Designing a minibinder against a bacterial cupin domain-containing protein

The target is a cupin domain-containing protein from bacteria.

Target sequence: MTKPPTIDQLVDHLQLEAHPEGGFFKETWRSELTLPSSALPGHPGLRNAGTSIIYLLPAGEVSALHRVRSDELWLHQLGDPLRLELCADSDGEFEERLVGPPPQGQLQALVPAGWWQTATPTEGPAGYSLVGCLVVPGFDFEDFEMLPAADHRNNS

Starting binder sequence: ELSEEEREDLAARARRLAEDWGPDSILMLFSPSGKLVVAEVRDGEVVSLEPAEEYFERVRRARR

Here is the predicted structure of the unmutated complex.
């Protein structure tokens, strides 16, 4: 009888914006604490201590292959489990994490700073995955690099 | 549309970031006017600068 919220209901309720990469997101927190670049040798400049977003990824869409200079923690929130793939090297053998309810999935998955990552929703009754993404130190696009999902993982 | 000055600024910043990431990268940068721009770098050179919406629309269309 109960139906999961639709994508449109979630976008409206959570005030999500279209993500340039795909899906919908909203930054929910950006720490007012800032860290100088002298404390951040792996970053090109000053950063907030941390950021978080809520990220809605509809079935059939992807979080394209990318990496960030910061640690990123993926947190299951709602909907279908998310298949997260990660590897230290863009041309290496990717590890898989299923971000979703136990026992089949894990509620949280860490992508270490500088690792390549890509994510896709699994098929399921909701038709989407809703996750939190916590980035420490906080997100900045200067810390973001991507490759098309087909280029390096599927170059065989 | 990006101005000449914005294009020069974005290209210089993308080239600097690519020295750190690697010679073949797809980067995202805010222009001075606040537009999100995708920069494609090949062999250390910026080969395109494109608003992010246009880049991802094209990529999504290619995937179907």
């Amino acid at each position: 009888m109960t139906k999961p919220p639709t994508i449109d209901q979630l976008v409206d309720h959570l005030q999500l914006e279209a993500h340039p990469e795909g899906g919908f997101f909203k930054e929910t927190w950006r720490s007012e604490l800032t860290l100088p670049s002298s404390a951040l040798p792996g970053h090109p400049g000053l950063r907030n201590a941390g950021t978080s977003i809520i990220y809605l990824l509809p079935a059939g869409e992807v979080s394209a292959l990318h990496r960030v200079r910061s640690d990123e923690l993926w947190l299951h929130q709602l909907g279908d489990p998310l298949r997260l793939e990660l590897c230290a090297d863009s041309d290496g053998e990717f590890e898989e994490r299923l971000v979703g309810p136990p026992p089949q999935g894990q509620l949280q998955a860490l992508v270490p700073a500088g690792w390549w990552q890509t994510a896709t929703p699994t098929e399921g009754p909701a038709g989407y995955s809703l996750v939190g993404c916590l980035v420490v130190p906080g997100f900045d696009f200067e810390d973001f690099e991507m490759l098309p999902a087909a280029d390096h993982r599927n170059n065989s | 549309e990006l101005s000449e000055e914005e294009r020069e600024d974005l290209a210089a910043r993308a080239r600097r970031l690519a020295e750190d990431w690697g010679p073949d990268s797809i980067l995202m940068l805010f222009s001075p006017s606040g537009k999100l721009v995708v920069a494609e770098v090949r062999d250390g050179e910026v080969v395109s600068l494109e608003p992010a919406e246009e880049y991802f629309e094209r990529v999504r269309r290619a995937r179907r």

All structures here, and all verdicts on whether a substitution strengthens, weakens or maintains binding, come from computation rather than measurement.

1. What happens when the starting binder, our first reference, takes the substitution Leu36 to Met in its second strand? Result: predicted affinity is essentially unchanged, and Leu36 stays. Both side chains lie against target Phe141, which suggests that either flexible hydrocarbon-rich residue can cover this ring. Elsewhere, binder Asp24 gains a contact with target Pro148 and binder Met28 with target Pro20, while binder Phe56 trades target Glu21 and Met146 for Ala18. These shifts bring no net advantage.

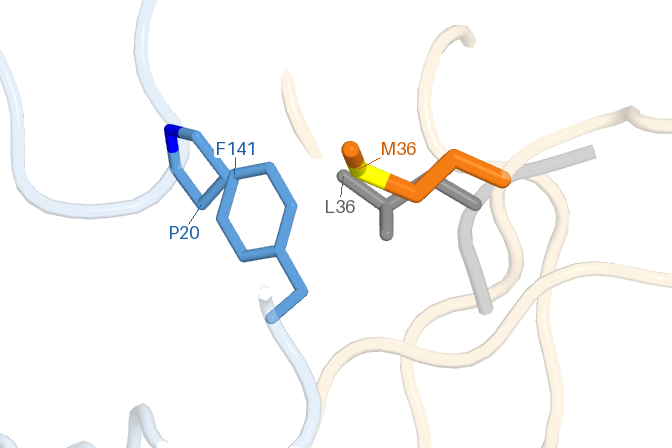
Binder Leu36 to Met, with the old side chain in gray, the new one in orange, and target Pro20 and Phe141 in blue. Dashes in these pictures mark polar contacts in a single prediction; the description keeps to bonds found in a majority of the models.

2. How does Leu36 to Pro fare at the same strand position? Result: the substitution is expected to reduce affinity and is set aside. Proline touches target Pro20 but gives up leucine's contact with target Phe141. It also lacks a backbone NH and tends to fit poorly in strands, so either the lost packing or a strained backbone could account for the cost.

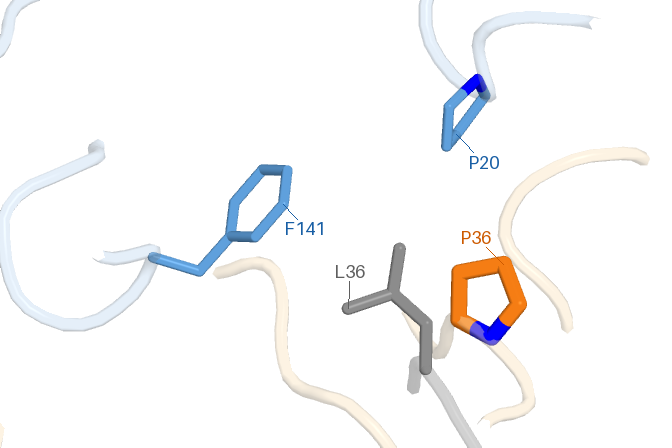
Binder Leu36 to Pro, shown with target Pro20 and Phe141.

3. What is the effect of Phe30 to Ile, in the binder's first strand? Result: predicted affinity holds about level, and the reference keeps Phe30. Isoleucine rests against target Phe141, as phenylalanine does. A pairing of two aromatic rings therefore seems unnecessary here, since a smaller, branched side chain serves about as well.

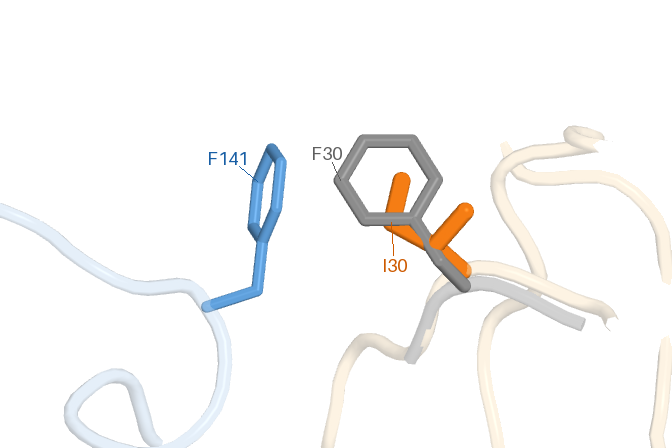
Binder Phe30 to Ile, beside target Phe141.

4. Also in the binder's first strand, what does Met28 to Tyr do? Result: predicted affinity falls, so methionine stays. Met28 contacts target Phe141 and Phe144. Tyrosine keeps both and adds target Pro20 and Met146, while binder Phe56 loses its own contact with that methionine. Touching more residues need not mean fitting better: the rigid ring and its polar hydroxyl may be awkward to accommodate in this hydrophobic patch.

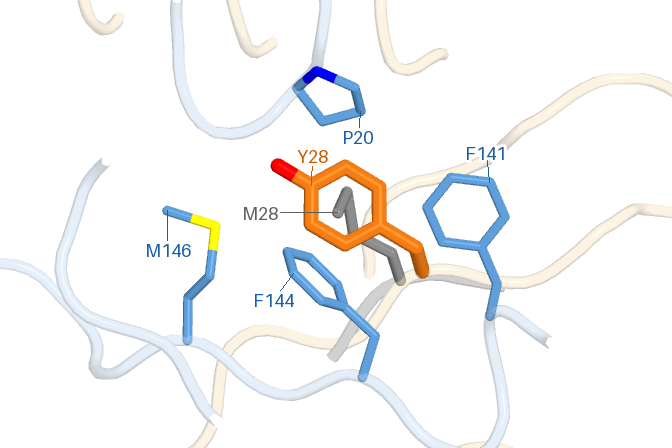
Binder Met28 to Tyr, among target Pro20, Phe141, Phe144 and Met146.

5. What follows from Trp21 to Arg, in the binder's first helix? Result: this is expected to hurt binding severely, and it is not kept. Tryptophan lies against target Arg67, Arg69, Asp143, Phe144 and Glu145, and its backbone makes a hydrogen bond to Arg67. The variant cannot be placed reliably on the target, so its contacts are unknown. Losing a broad ring and bringing positive charge near two arginines are conceivable costs, but neither is established as the cause.

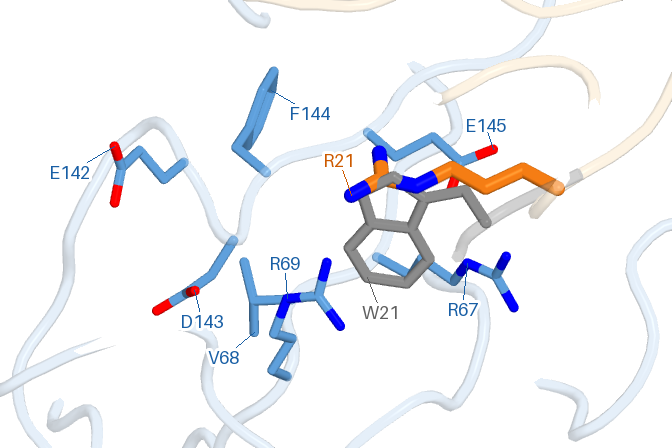
Binder Trp21 to Arg, with target Arg67 through Arg69 and Glu142 through Glu145.

6. How does the binder respond to Phe56 to Met, in its second helix? Result: the substitution is expected to enhance affinity, and this variant becomes the reference. Phenylalanine contacts target Pro20, Glu21 and Met146, whereas methionine lies along target Ala18, His19 and Pro20. Binder Met28 and Tyr55 also gain contacts with target Pro20. The slimmer, flexible chain may follow this stretch of surface more closely and let its neighbours settle around the proline.

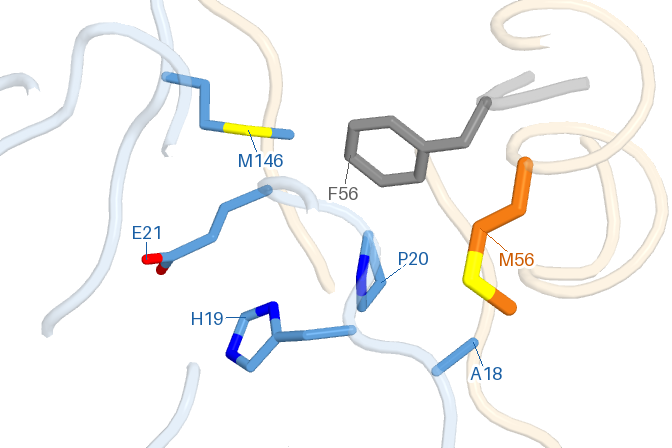
Binder Phe56 to Met, with target Ala18, His19, Pro20, Glu21 and Met146.

7. With Met56 now in the binder, what does the first-strand substitution Met28 to Tyr do? Result: predicted affinity falls sharply, and Met28 is retained. In this reference it touches target Pro20, Phe141, Phe144 and Met146, and tyrosine keeps all but Pro20. Binder Trp21 also loses target Phe144, and binder Tyr55 loses target Pro20 and Met146. The spread of these losses suggests that the bulky ring pushes nearby side chains out of place.

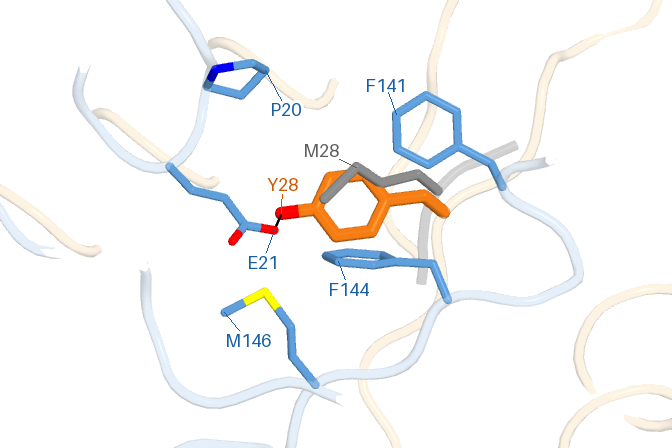
Binder Met28 to Tyr, with target Pro20, Glu21, Phe141, Phe144 and Met146.

8. What about Ile26 to Thr, in the binder's first strand? Result: it is expected to reduce affinity, so isoleucine stays. Both residues form a backbone-to-backbone hydrogen bond with target Met146 and pack against it, but only isoleucine also reaches target Pro148. Threonine is similarly branched, yet smaller and more polar. The comparison suggests that hydrophobic reach matters here even when the backbone bond survives.

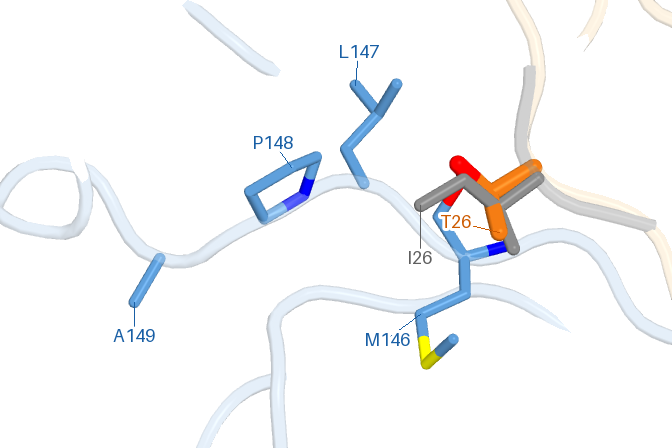
Binder Ile26 to Thr, alongside target Met146, Leu147, Pro148 and Ala149.

9. What comes of Arg42 to Met, in the binder's second strand? Result: predicted affinity is much the same, and the reference stands. Arginine and methionine each touch target Pro148. Both have a long chain that can lie against a proline ring, so arginine's positive charge appears to contribute little at this position.

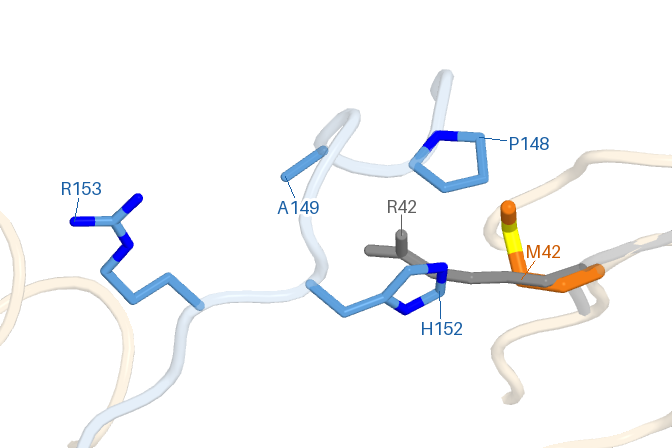
Binder Arg42 to Met, with target Pro148, Ala149, His152 and Arg153.

10. How does Trp21 to Arg, in the first helix, fare in the binder that carries Met56? Result: affinity is expected to stay about the same, and Trp21 remains in the reference. In place of tryptophan's broad packing and its backbone bond to target Arg67, arginine hydrogen-bonds to the backbone of target Glu142 and lies against target Glu145, forming a salt bridge. These gains may offset its closeness to the like-charged target Arg69 and the loss of binder Ser25's hydrogen bond to target Glu145. The contacts do not explain why the outcome differs so much from variant 5.

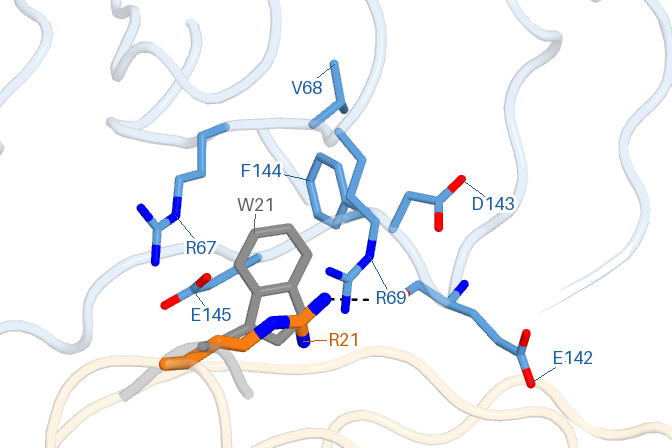
Binder Trp21 to Arg, shown with target residues including Arg67, Arg69, Glu142 and Glu145.

11. What does Asp24 to Tyr do in the loop before the binder's first strand? Result: predicted affinity hardly moves, and the substitution is not adopted. Either residue contacts target Pro148, and the aromatic ring brings no evident benefit over the small acid. Nearby, the backbone of binder Gly22 gains a hydrogen bond to target Glu145, while binder Trp21 loses its backbone bond to target Arg67 and its contact with target Phe144. The gain and losses may roughly cancel.

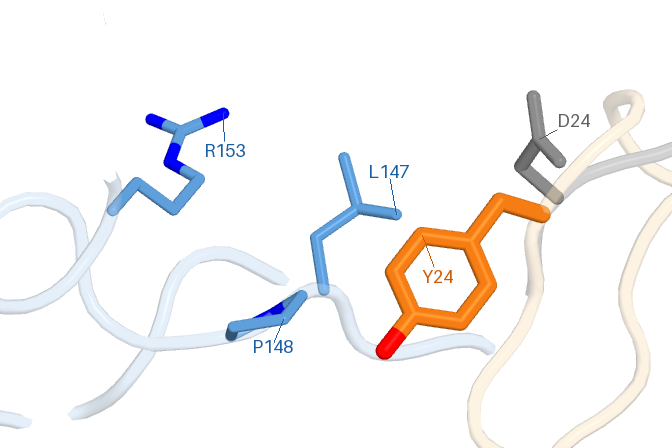
Binder Asp24 to Tyr, with target Leu147, Pro148 and Arg153.

12. In the binder's second helix, what is the effect of Tyr55 to Glu? Result: it is expected to reduce affinity greatly, and tyrosine is kept. The ring lies against target Pro20 and Met146, whereas glutamate finds no lasting partner. Other contacts vanish too: binder Trp21 with target Phe144, binder Met28 with target Met146, and binder Met56 with target His19. A carboxylate is probably a poor match for this nonpolar surface, and removing the ring seems to loosen the surrounding packing.

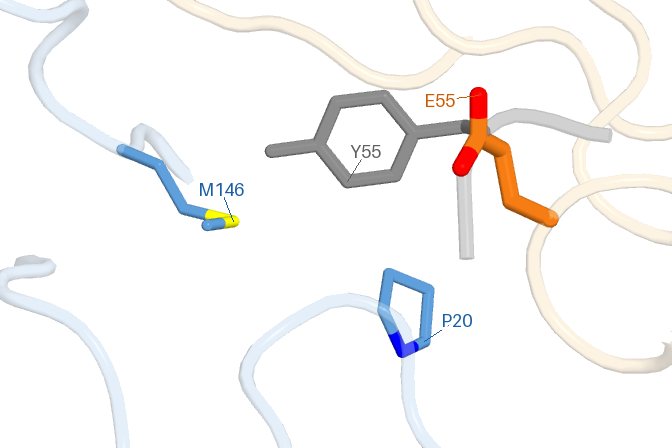
Binder Tyr55 to Glu, shown with target Pro20 and Met146.

13. What happens with Ile26 to Pro, in the binder's first strand? Result: predicted affinity falls steeply, and the variant is dropped. No trustworthy bound arrangement emerges, so the explanation rests on chemistry. Isoleucine contacts target Met146 and Pro148 and pairs its backbone with that of Met146. Proline cannot donate a backbone hydrogen bond and restricts the chain's shape, so it probably disrupts this strand pairing.

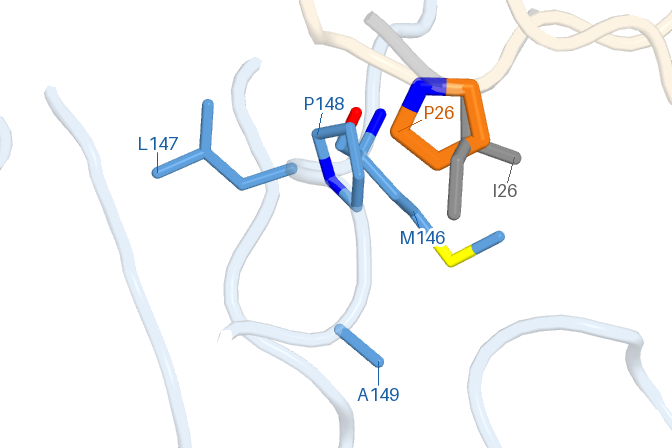
Binder Ile26 to Pro, overlaid on the reference's bound position, with target Met146 through Ala149.

14. How does Tyr55 to Arg play out in the binder's second helix? Result: the substitution is expected to hurt, and Tyr55 stays. Where tyrosine covers target Pro20 and Met146, arginine only grazes Pro20. A salt bridge appears between binder Arg63 and target Glu61, but apparently does not make up the difference. The penalty is milder than with glutamate, yet both charges lose ground, which points to the ring's packing as the useful feature.

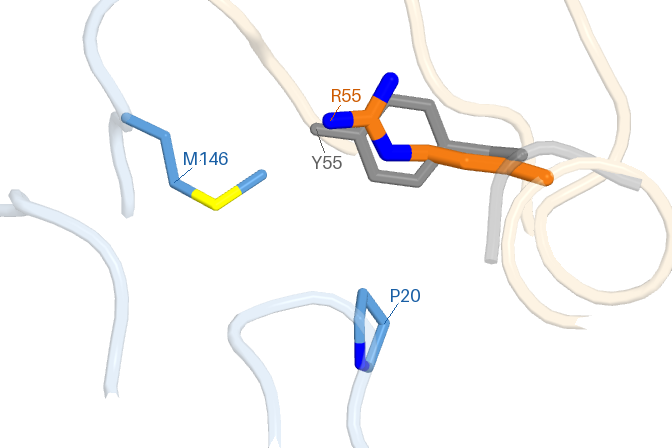
Binder Tyr55 to Arg, shown with target Pro20 and Met146.

15. What does Phe30 to Asn bring to the binder's first strand? Result: predicted affinity is roughly preserved, and the reference is unchanged. The small, polar asparagine only brushes target Phe141, against which phenylalanine packs. Meanwhile target Glu142 gains a salt bridge with binder Arg13 and a contact with binder Leu29. These may compensate, or, as the isoleucine variant also suggests, the binder may depend little on a ring here.

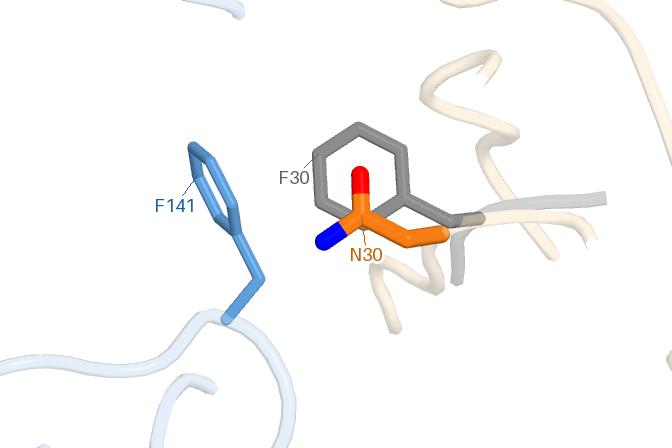
Binder Phe30 to Asn, beside target Phe141.

16. What is the outcome of Met28 to Val, in the binder's first strand? Result: predicted affinity rises, and this variant becomes the reference. Valine keeps methionine's contacts with target Pro20, Phe141 and Phe144 but not Met146, and binder Tyr55 no longer touches target Pro20. The contacts alone therefore do not explain the gain. Valine is compact, favors strands and has less flexibility to lose on binding. A preference for a small hydrophobic residue would also fit both tyrosine variants at this position.

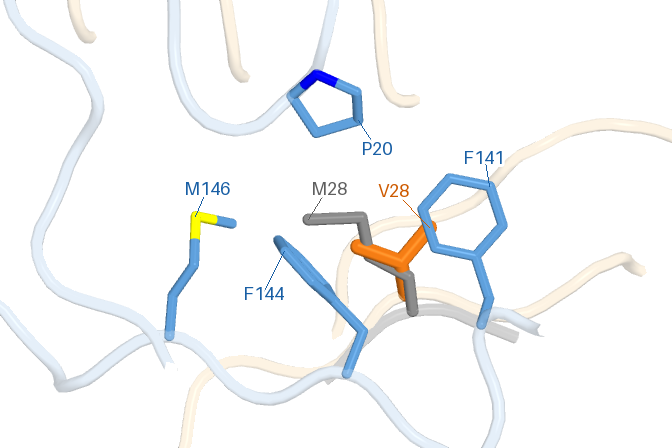
Binder Met28 to Val, among target Pro20, Phe141, Phe144 and Met146.

The best design overall carries Phe56 to Met and Met28 to Val. Its predicted affinity is far above that of the starting binder, and its interface is modelled with confidence.

Final binder sequence: ELSEEEREDLAARARRLAEDWGPDSILVLFSPSGKLVVAEVRDGEVVSLEPAEEYMERVRRARR

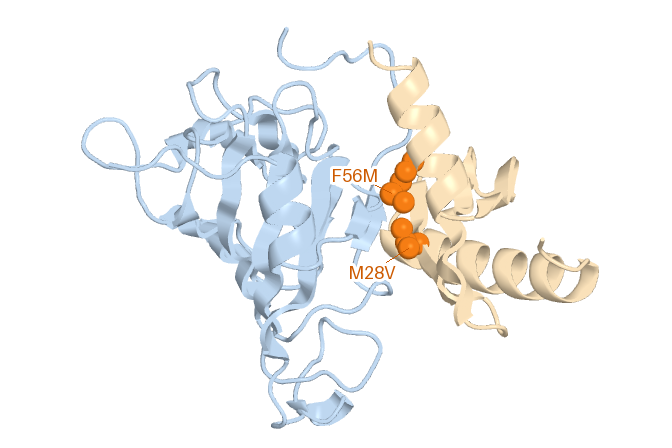
The whole final complex, with the target in pale blue, the binder in pale orange, and the substituted binder side chains Val28 and Met56 as orange spheres.

What does this target want from a binder? The predictions favor a strand that pairs with the backbone of target Met146, flanked by well-fitted hydrophobic side chains. On the binder, that means isoleucine at position 26 to reach target Pro148, and a compact valine at 28 against target Pro20, Phe141 and Phe144. In the second helix, they favor tyrosine at 55 over target Met146 and a flexible methionine at 56 along target Ala18, His19 and Pro20.

Tryptophan is the safer choice at binder position 21, since arginine matches it in only one of two backgrounds. The final model also has salt bridges from binder Asp20 to target Arg69 and from binder Arg60 to target Glu61, though no variant tests them directly. Binder positions 24, 30 and 42 tolerate the substitutions tried, and 36 accepts methionine. The predictions argue against proline at binder strand positions 26 and 36, a smaller polar residue at 26, a bulky ring at 28, and a charge of either sign at 55.